# Nanobody substitutions against a Marinimicrobia thioredoxin domain

This site on the thioredoxin domain-containing protein of a Marinimicrobia bacterium mixes two kinds of chemistry. Tryptophan, tyrosine and leucine side chains offer nonpolar surface, while lysines, an arginine and several serines on the same loops and helices need water or polar partners. A binder has to cover the first group without stranding the second.

Target sequence: MFSLRKEFSTVFFVASILSAQFGELPPIKFDLTNGERIKFEDLSKKELVLIDYWALWCAPCLNKMSHLDRFQKEFASKGLKIISVNIDSERSISKVKSYIRSKGYSMLIAFDSSKENFRLVNGISIPYTILVNTEGKILYRHSGYVPGDEDILRKKIEIALNIPSGNS

Starting nanobody: QVQLQESGGGLVQPGGSLRLSCAASGSISGIFLAGWYRQAPGKQREPVAISYSEDDTDYAEPVKGRFTISRDNAQNKVYLQMNSLKPEDTAVYYCWLLGLDGDPVSWGQGTQVTVSS

This is the structural model for those sequences.
Amino acid sequence: MFSLRKEFSTVFFVASILSAQFGELPPIKFDLTNGERIKFEDLSKKELVLIDYWALWCAPCLNKMSHLDRFQKEFASKGLKIISVNIDSERSISKVKSYIRSKGYSMLIAFDSSKENFRLVNGISIPYTILVNTEGKILYRHSGYVPGDEDILRKKIEIALNIPSGNS
Amino acid sequence: QVQLQESGGGLVQPGGSLRLSCAASGSISGIFLAGWYRQAPGKQREPVAISYSEDDTDYAEPVKGRFTISRDNAQNKVYLQMNSLKPEDTAVYYCWLLGLDGDPVSWGQGTQVTVSS
Repeated sequence: MFSLRKEFSTVFFVASILSAQFGELPPIKFDLTNGERIKFEDLSKKELVLIDYWALWCAPCLNKMSHLDRFQKEFASKGLKIISVNIDSERSISKVKSYIRSKGYSMLIAFDSSKENFRLVNGISIPYTILVNTEGKILYRHSGYVPGDEDILRKKIEIALNIPSGNS
Repeated sequence: QVQLQESGGGLVQPGGSLRLSCAASGSISGIFLAGWYRQAPGKQREPVAISYSEDDTDYAEPVKGRFTISRDNAQNKVYLQMNSLKPEDTAVYYCWLLGLDGDPVSWGQGTQVTVSS
């Protein structure tokens, strides 16, 4: 009796914790650098979506973005869409545009100068990464970046796209 | 490889002042964006002050009103004036600099600031 209850409760408790950690995003919108506004759900219905939150003042964010550019190029044909959301204040928009123009990144870039988008996804600090599948489920959520973290992120992407890890 | 070189750290009493300086070890194309980071024992390196231009700066909340970042674009040098220093400001301070192409200059060794009575 107690042994079966304990094992059943332990399995149920673990499943409940995992479900709570991987909830769904609220309806958010992205103001792209070209002036278009798109809904997150229009992206996520079609592709695996990686959302990256960054700012010009954030040295680890800038380091990470070079790896995101590589992933966008590598996995675009496999169904990955990356969107890097800038959270610098409004006064910095022209400086951000100059930076992006100089780097020539392949992923989508959006502005969130009010940080409303960032707050809606429970953003507290950057770098901040969210990986969301075509069903709208959050598969991965991470704050911070150190060199080597891109290998962990790559594995998460490969698993979500059903790509054997030995091929990468 | 060109690296950043920090100087001006030291031991100071609470309420004291220090001026940090930073230059590259070789030629760079100019300063797109500059800043100062700090790392206290057991903590992650964190941004302290950012200079987007000579006239456009921003600061972490704990240092607002006490620290002033400045730059000399002609000499490609970056400075941090630190006033009203507190024990909480004790850290290794690192310069951070993006060249005009948006590429970072390699980190230096930093300069130790110790605020102790």

All structures and outcomes described here are computed predictions of the interface, not measurements. Numbering runs sequentially along each chain, not by an antibody scheme, and residues belong to the binder unless labelled as the target's.

In the starting model, Tyr37, Pro47, Ile50, Trp96 and Trp107 gather around target Trp57 and Ala59. Phe32 lies against target Lys95 and Tyr99, while Asp56 and Asp103 pair with target Arg91 and Lys103. Each design is built from, and compared with, the best design so far.

## Leucine 33 to serine, leucine 98 to phenylalanine

With Ser33 and Phe98, the design ranks far worse than the start. The original leucines rest on target Leu56 and Leu62, respectively, but the variant has no dependable binding geometry. Lost nonpolar surface in CDR1 or crowding in CDR3 could be responsible.

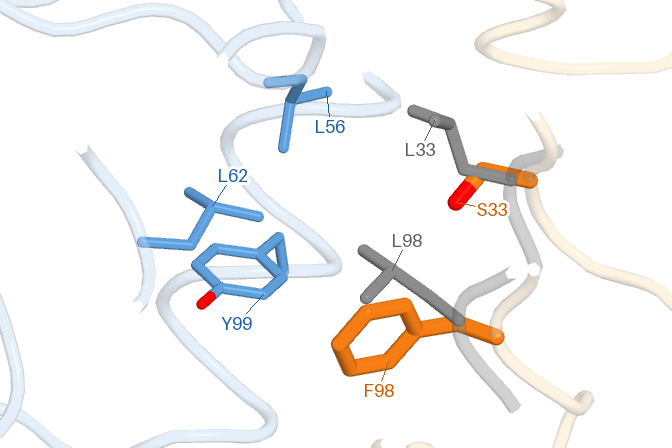
Leucine 33 to serine and leucine 98 to phenylalanine are overlaid on the earlier pose, with old side chains gray, new ones orange, and target Leu56, Leu62 and Tyr99 blue. Only one of the repeated predictions is pictured each time, with dashes for its possible hydrogen bonds; the text counts only contacts that most of the models share.

## Tyrosine 52 to tryptophan, tryptophan 96 to tyrosine

Exchanging these aromatics gives a much poorer predicted binder. Tyr52 hydrogen bonds to target Asp88 and makes a backbone hydrogen bond with target Lys95, while Trp96 covers target Trp57, Ala59 and Leu62. The new rings cannot be placed reliably, which suggests that aromatic character alone is insufficient.

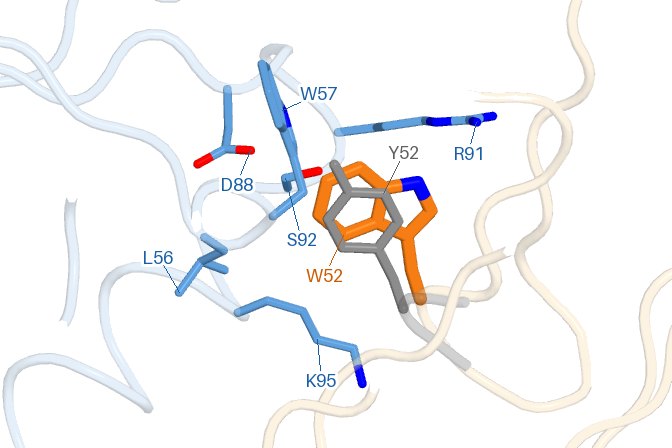
Tyrosine 52 to tryptophan is shown with target Leu56, Trp57, Asp88 and Lys95.

## Isoleucine 50 to lysine, aspartate 103 to valine

Lys50 with Val103 is expected to reduce affinity sharply. The pair puts a charge where Ile50 meets target Trp57 and removes the carboxylate that pairs with target Lys103. Either could be costly, though the resulting complex is too uncertain to show new contacts.

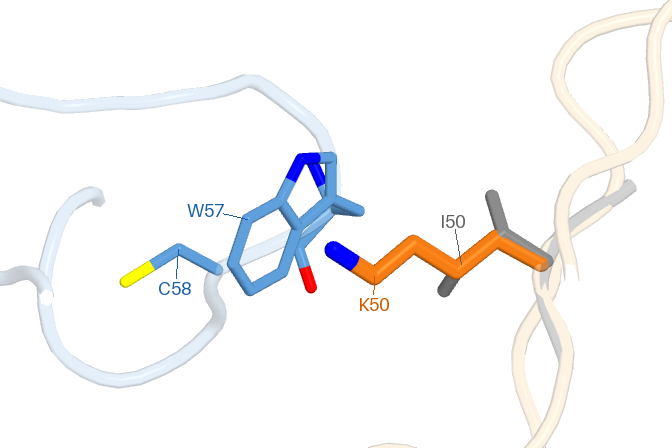
Isoleucine 50 to lysine is superimposed on the earlier pose beside target Trp57 and Cys58.

## Phenylalanine 32 to methionine, glycine 102 to asparagine

The design carrying Met32 and Asn102 ranks far worse. Phe32 lays a flat ring against target Lys95 and Tyr99, whereas Gly102 only grazes that helix. No convincing arrangement emerges for the variant; flexible methionine may be a poor stand-in for the ring.

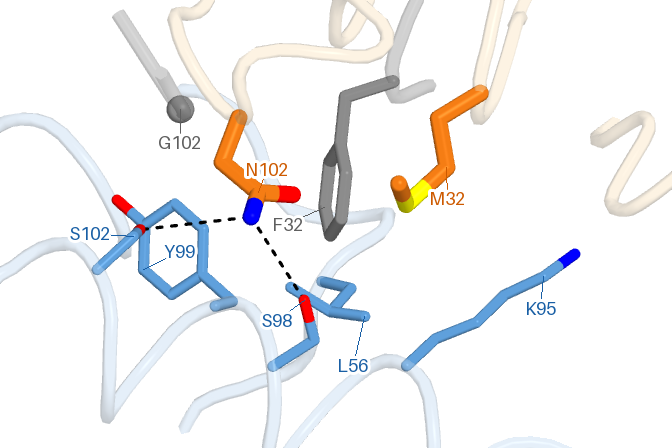
Phenylalanine 32 to methionine and glycine 102 to asparagine appear with target Lys95, Tyr99 and Ser102.

## Leucine 33 to valine, tyrosine 52 to asparagine, aspartate 101 to glutamate, aspartate 103 to asparagine

Together these substitutions make a far poorer predicted binder. They shorten the side chains that reach target Leu56 and Asp88, lengthen the residue with a backbone hydrogen bond to target Ser102, and neutralize the partner of target Lys103. The new interface is unresolved, and no one change can be blamed.

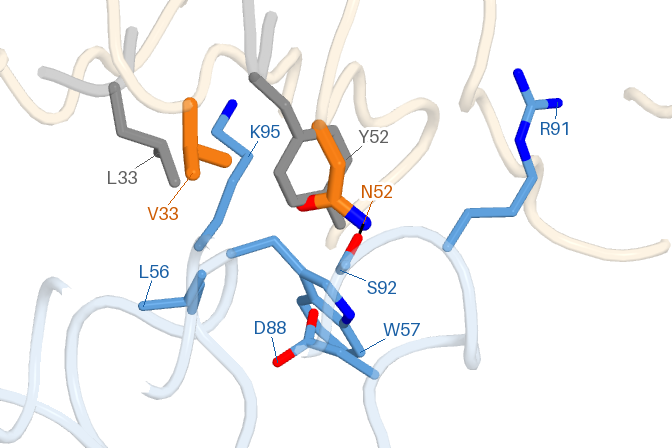
Leucine 33 to valine and tyrosine 52 to asparagine are drawn near target Leu56, Trp57, Asp88 and Lys95.

## Phenylalanine 32 to leucine, leucine 98 to asparagine

Predicted affinity falls steeply with Leu32 and Asn98. The ring against target Lys95 and Tyr99 is gone, and a polar amide replaces the leucine on target Leu62. Poorer nonpolar packing is a plausible cause, although there is no trustworthy pose to confirm it.

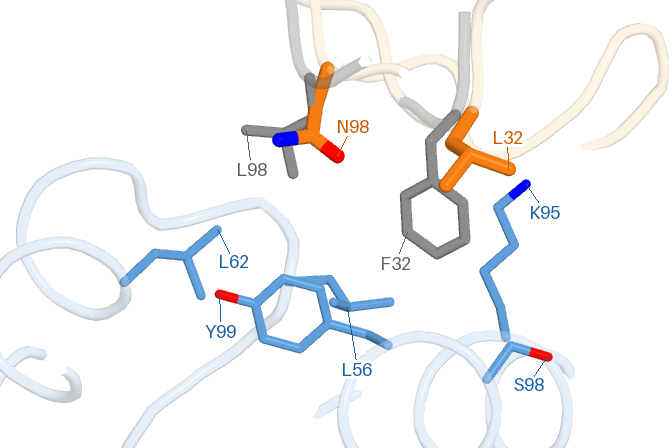
Phenylalanine 32 to leucine and leucine 98 to asparagine are laid onto the earlier pose near target Leu62, Lys95 and Tyr99.

## Tyrosine 52 to arginine, glycine 102 to alanine

Combining Arg52 with Ala102 ranks far worse. Arginine could in principle pair with target Asp88, the hydrogen-bond partner of Tyr52, but the prediction settles on no clear complex. Repulsion from target Arg91 and Lys95 may contribute, and the effect of replacing the lightly engaged Gly102 cannot be separated out.

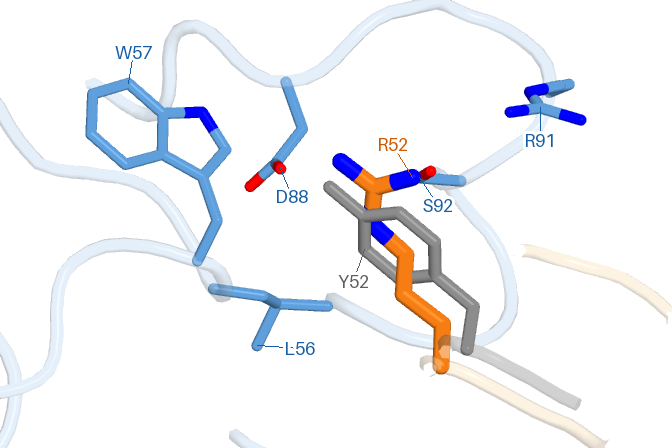
Tyrosine 52 to arginine is shown among target Trp57, Asp88, Arg91 and Ser92.

## Phenylalanine 32 to tryptophan, glycine 102 to proline

A large loss of affinity is expected from Trp32 and Pro102. Tryptophan may be too bulky for the place Phe32 occupies against target Lys95 and Tyr99, and proline may distort CDR3 where it skims the helix. Both remain inferences, since the variant's placement is uncertain.

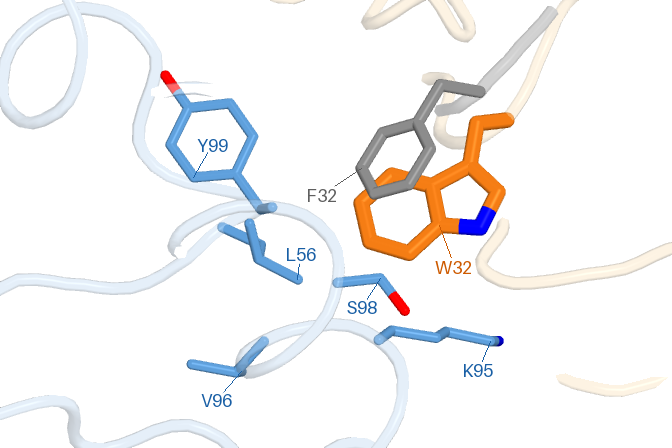
Phenylalanine 32 to tryptophan appears beside target Leu56, Lys95, Ser98 and Tyr99.

## Tryptophan 96 to methionine, aspartate 103 to glycine

Met96 and Gly103 yield a much poorer predicted binder. The design gives up both the broad ring spanning target Trp57, Ala59 and Leu62 and the charge facing target Lys103. It finds no well-defined fit, perhaps because a slender methionine cannot cover the same surface.

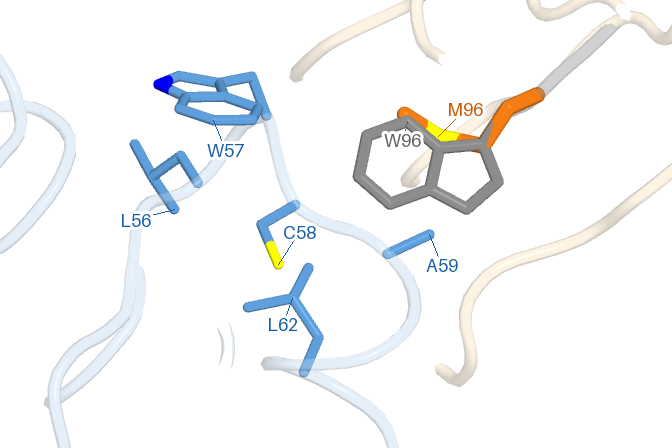
Tryptophan 96 to methionine is drawn with target Trp57, Cys58, Ala59 and Leu62.

## Tyrosine 52 to valine, aspartate 103 to asparagine

With Val52 and Asn103, the ranking is far worse. Valine lacks the hydroxyl that Tyr52 offers target Asp88, and asparagine keeps the shape of Asp103 without its charge attraction to target Lys103. What either replacement touches cannot be established.

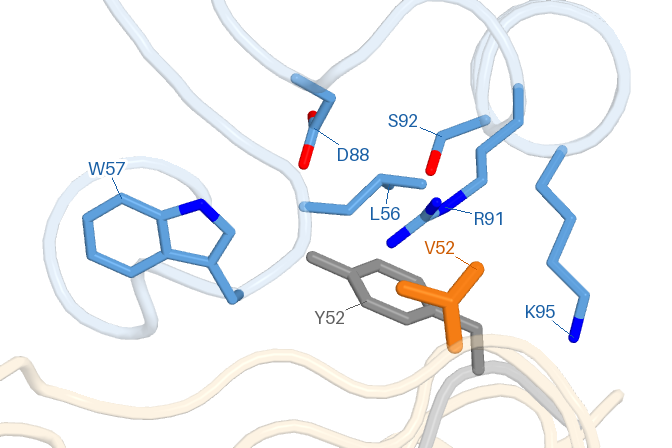
Tyrosine 52 to valine is shown near target Leu56, Asp88, Arg91 and Lys95.

## Leucine 98 to phenylalanine, aspartate 103 to serine

Phe98 together with Ser103 is expected to reduce affinity greatly. A larger ring replaces the leucine on target Leu62, and serine cannot form the salt bridge to target Lys103. Neither design containing Phe98 docks convincingly, but each has a second substitution that could explain this.

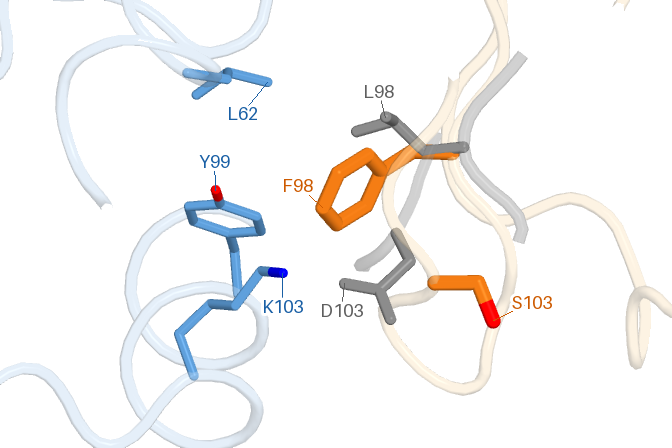
Leucine 98 to phenylalanine and aspartate 103 to serine appear with target Leu62, Tyr99 and Lys103.

## Isoleucine 50 to threonine, aspartate 101 to proline

The design with Thr50 and Pro101 ranks about level with the start and is not carried forward. Threonine keeps the contact with target Trp57, while proline loses the backbone hydrogen bond to target Ser102 and only brushes that helix.

Elsewhere, Leu33 and Tyr52 gain packing against target Lys95, and Tyr37 against target Pro60. This may offset the loss of Phe32's backbone hydrogen bond, Leu98's contact with target Leu62 and Asp103's salt bridge.

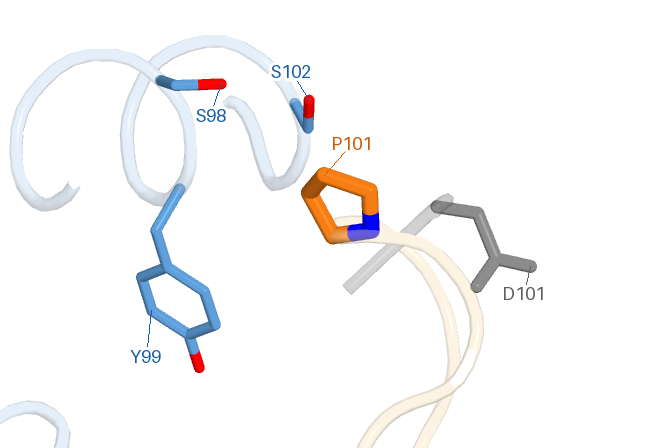
Aspartate 101 to proline is drawn beside target Ser98, Tyr99 and Ser102.

## Isoleucine 50 to tryptophan, aspartate 103 to threonine

Trp50 with Thr103 makes a poorer predicted binder. Tryptophan meets target Trp57 as isoleucine does, but threonine trades the salt bridge with target Lys103 for a glancing contact. Asp101 also loses its backbone hydrogen bond to target Ser102. These polar losses may outweigh new packing by Phe32 on target Leu56 and Tyr52 on target Ser92.

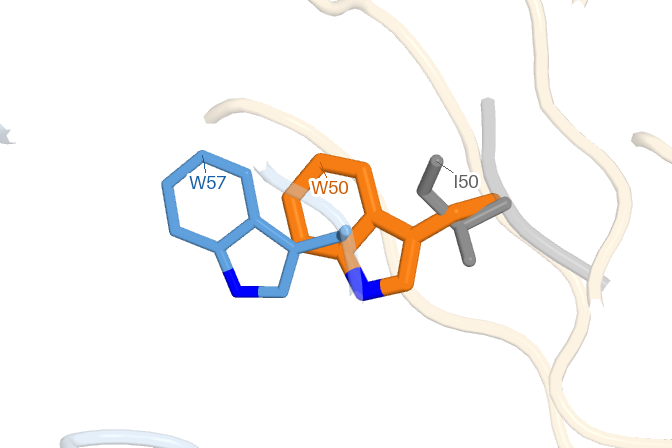
Isoleucine 50 to tryptophan is shown against target Trp57.

## Isoleucine 50 to valine, aspartate 101 to histidine

Introducing Val50 and His101 ranks far worse. Valine still reaches target Trp57, but histidine has no lasting partner in place of target Ser102. Trp96 and Leu98 both leave target Leu62, and Phe32 loses its backbone hydrogen bond to target Lys95. Fresh contacts with target Pro60, Tyr99 and Leu62, from Tyr37, Leu98 and Val105 respectively, apparently do not compensate.

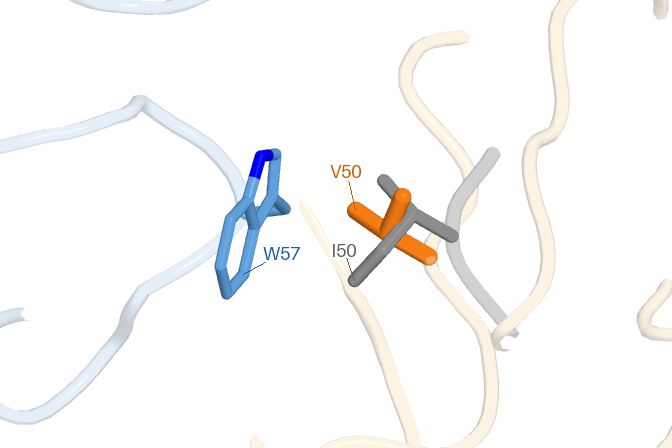
Isoleucine 50 to valine appears next to target Trp57.

## Threonine 57 to serine, proline 104 to lysine

Ser57 and Lys104 are expected to enhance affinity, and this becomes the best design so far. In CDR2, a faint contact with target Arg91 turns into a backbone hydrogen bond. In CDR3, Lys104 just reaches target Asn63, where proline has no consistent contact.

The nanobody also shifts on the site. Ile50 gains target Leu56, and Tyr52 and Asp56 settle against target Lys95, while Phe32 loses its hold on that lysine and Leu33 leaves target Leu56. Removing proline may free the loop to allow this movement, but neither substitution is tested alone.

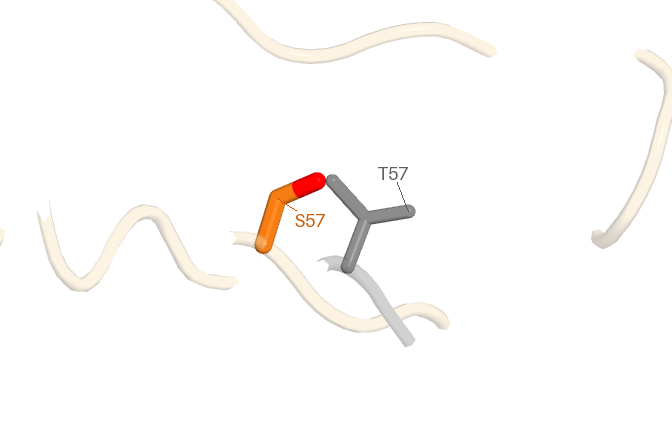
Threonine 57 to serine is shown with no target residue near enough to draw.

## Tyrosine 52 to leucine, glycine 99 to threonine

Adding Leu52 and Thr99 gives a better predicted binder, and both are kept. In the shifted pose Tyr52 lies against target Leu56 and Lys95; leucine preserves that packing and adds a backbone hydrogen bond with the lysine. Position 99 has no persistent target contact before or after.

Phe32 regains target Lys95 and Leu33 meets target Leu56 and Lys95, although Asp56 loses its packing and salt bridge with that lysine. Leucine may suit this pose by leaving room for CDR1, while Thr99 could act through loop shape.

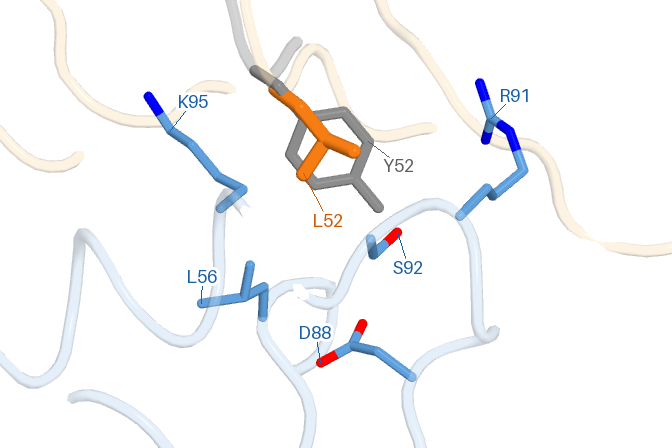
Tyrosine 52 to leucine is drawn among target Leu56, Asp88, Ser92 and Lys95.

## Leucine 33 to phenylalanine, aspartate 56 to arginine

With Phe33 and Arg56, the design ranks far worse than the best design so far and is set aside. Leu33 fits against target Leu56 and Lys95, and Asp56 forms a salt bridge with target Arg91. Crowding by the ring and repulsion between arginines are both plausible, but the model offers no reliable complex to distinguish them.

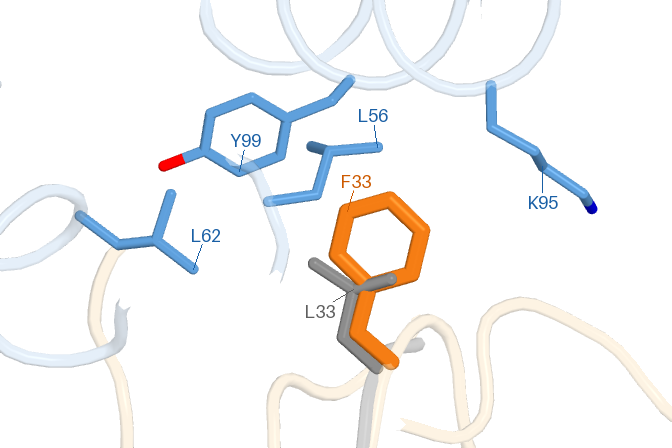
Leucine 33 to phenylalanine appears with target Leu56, Leu62, Lys95 and Tyr99.

## Glycine 30 to lysine, serine 53 to aspartate, aspartate 56 to asparagine, glycine 102 to serine

This set is expected to enhance affinity, and all four substitutions are retained. Lys30, like the glycine it replaces, has no stable target contact. Position 53 goes from no regular contact to grazing target Lys95, Asn56 gives up the salt bridge to target Arg91, and Ser102 keeps the backbone hydrogen bond that Gly102 now makes with target Lys103.

These direct contacts do little to explain the gain. It may arise nearby, where Phe32 recovers its backbone hydrogen bond with target Lys95 and reaches target Ser98, and Leu52 meets target Ser92.

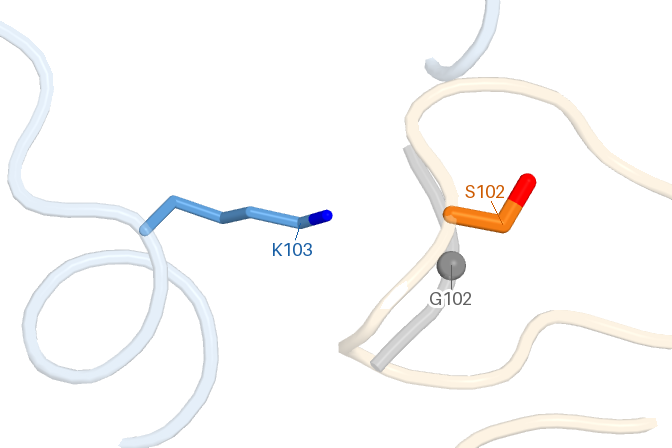
Glycine 102 to serine is shown beside target Lys103.

## The resulting nanobody and what the site favors

That last design is the best overall and ranks far better than the start. It carries Lys30, Leu52, Asp53, Asn56, Ser57, Thr99, Ser102 and Lys104, and its interface is predicted with confidence.

Final sequence: QVQLQESGGGLVQPGGSLRLSCAASGSISKIFLAGWYRQAPGKQREPVAISLDEDNSDYAEPVKGRFTISRDNAQNKVYLQMNSLKPEDTAVYYCWLLTLDSDKVSWGQGTQVTVSS

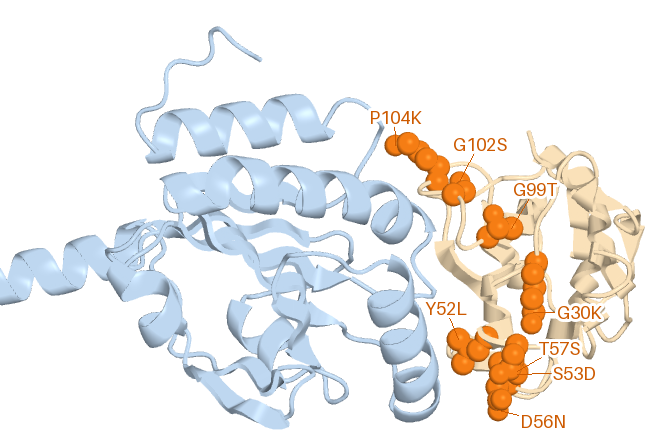
The whole complex shows the target in pale blue and the binder in pale orange, with side chains that differ from the start as orange spheres.

The predictions favor an intact nonpolar core around target Leu56, Trp57, Ala59 and Leu62. It consists of broad rings at Trp96 and Trp107, aliphatic side chains at Leu33, Pro47 and Ile50, and Tyr37 hydrogen bonding to the target backbone. Along the helix bearing target Lys95 and Tyr99, they favor Phe32 and leucines at 33, 52 and 98. Target Lys95 serves mainly as a packing surface and a partner in backbone hydrogen bonds, although framework Arg71 leaves a like charge close to it.

At the edges, the favored contacts are largely polar. Ser57 and Asp58 hydrogen bond with target Arg91 and Ser89. Target Lys103 takes a salt bridge from Asp103 and backbone hydrogen bonds with Leu100 and Ser102, while Lys104 and Val105 hydrogen bond with target His67 and Asn63. Aspartate looks worth keeping at 103, since every design replacing it ranks worse, even though one design loses its salt bridge at no net cost. Position 56 can do without its charge.

The predictions disfavor designs that replace Phe32, Leu33, Trp96 or Leu98, or that put positive charge at 50, 52 or 56. Because the substitutions always come in groups, these cautions apply most firmly to the combinations tried. The gains come from designs that keep the core while adjusting CDR2 and CDR3 around it.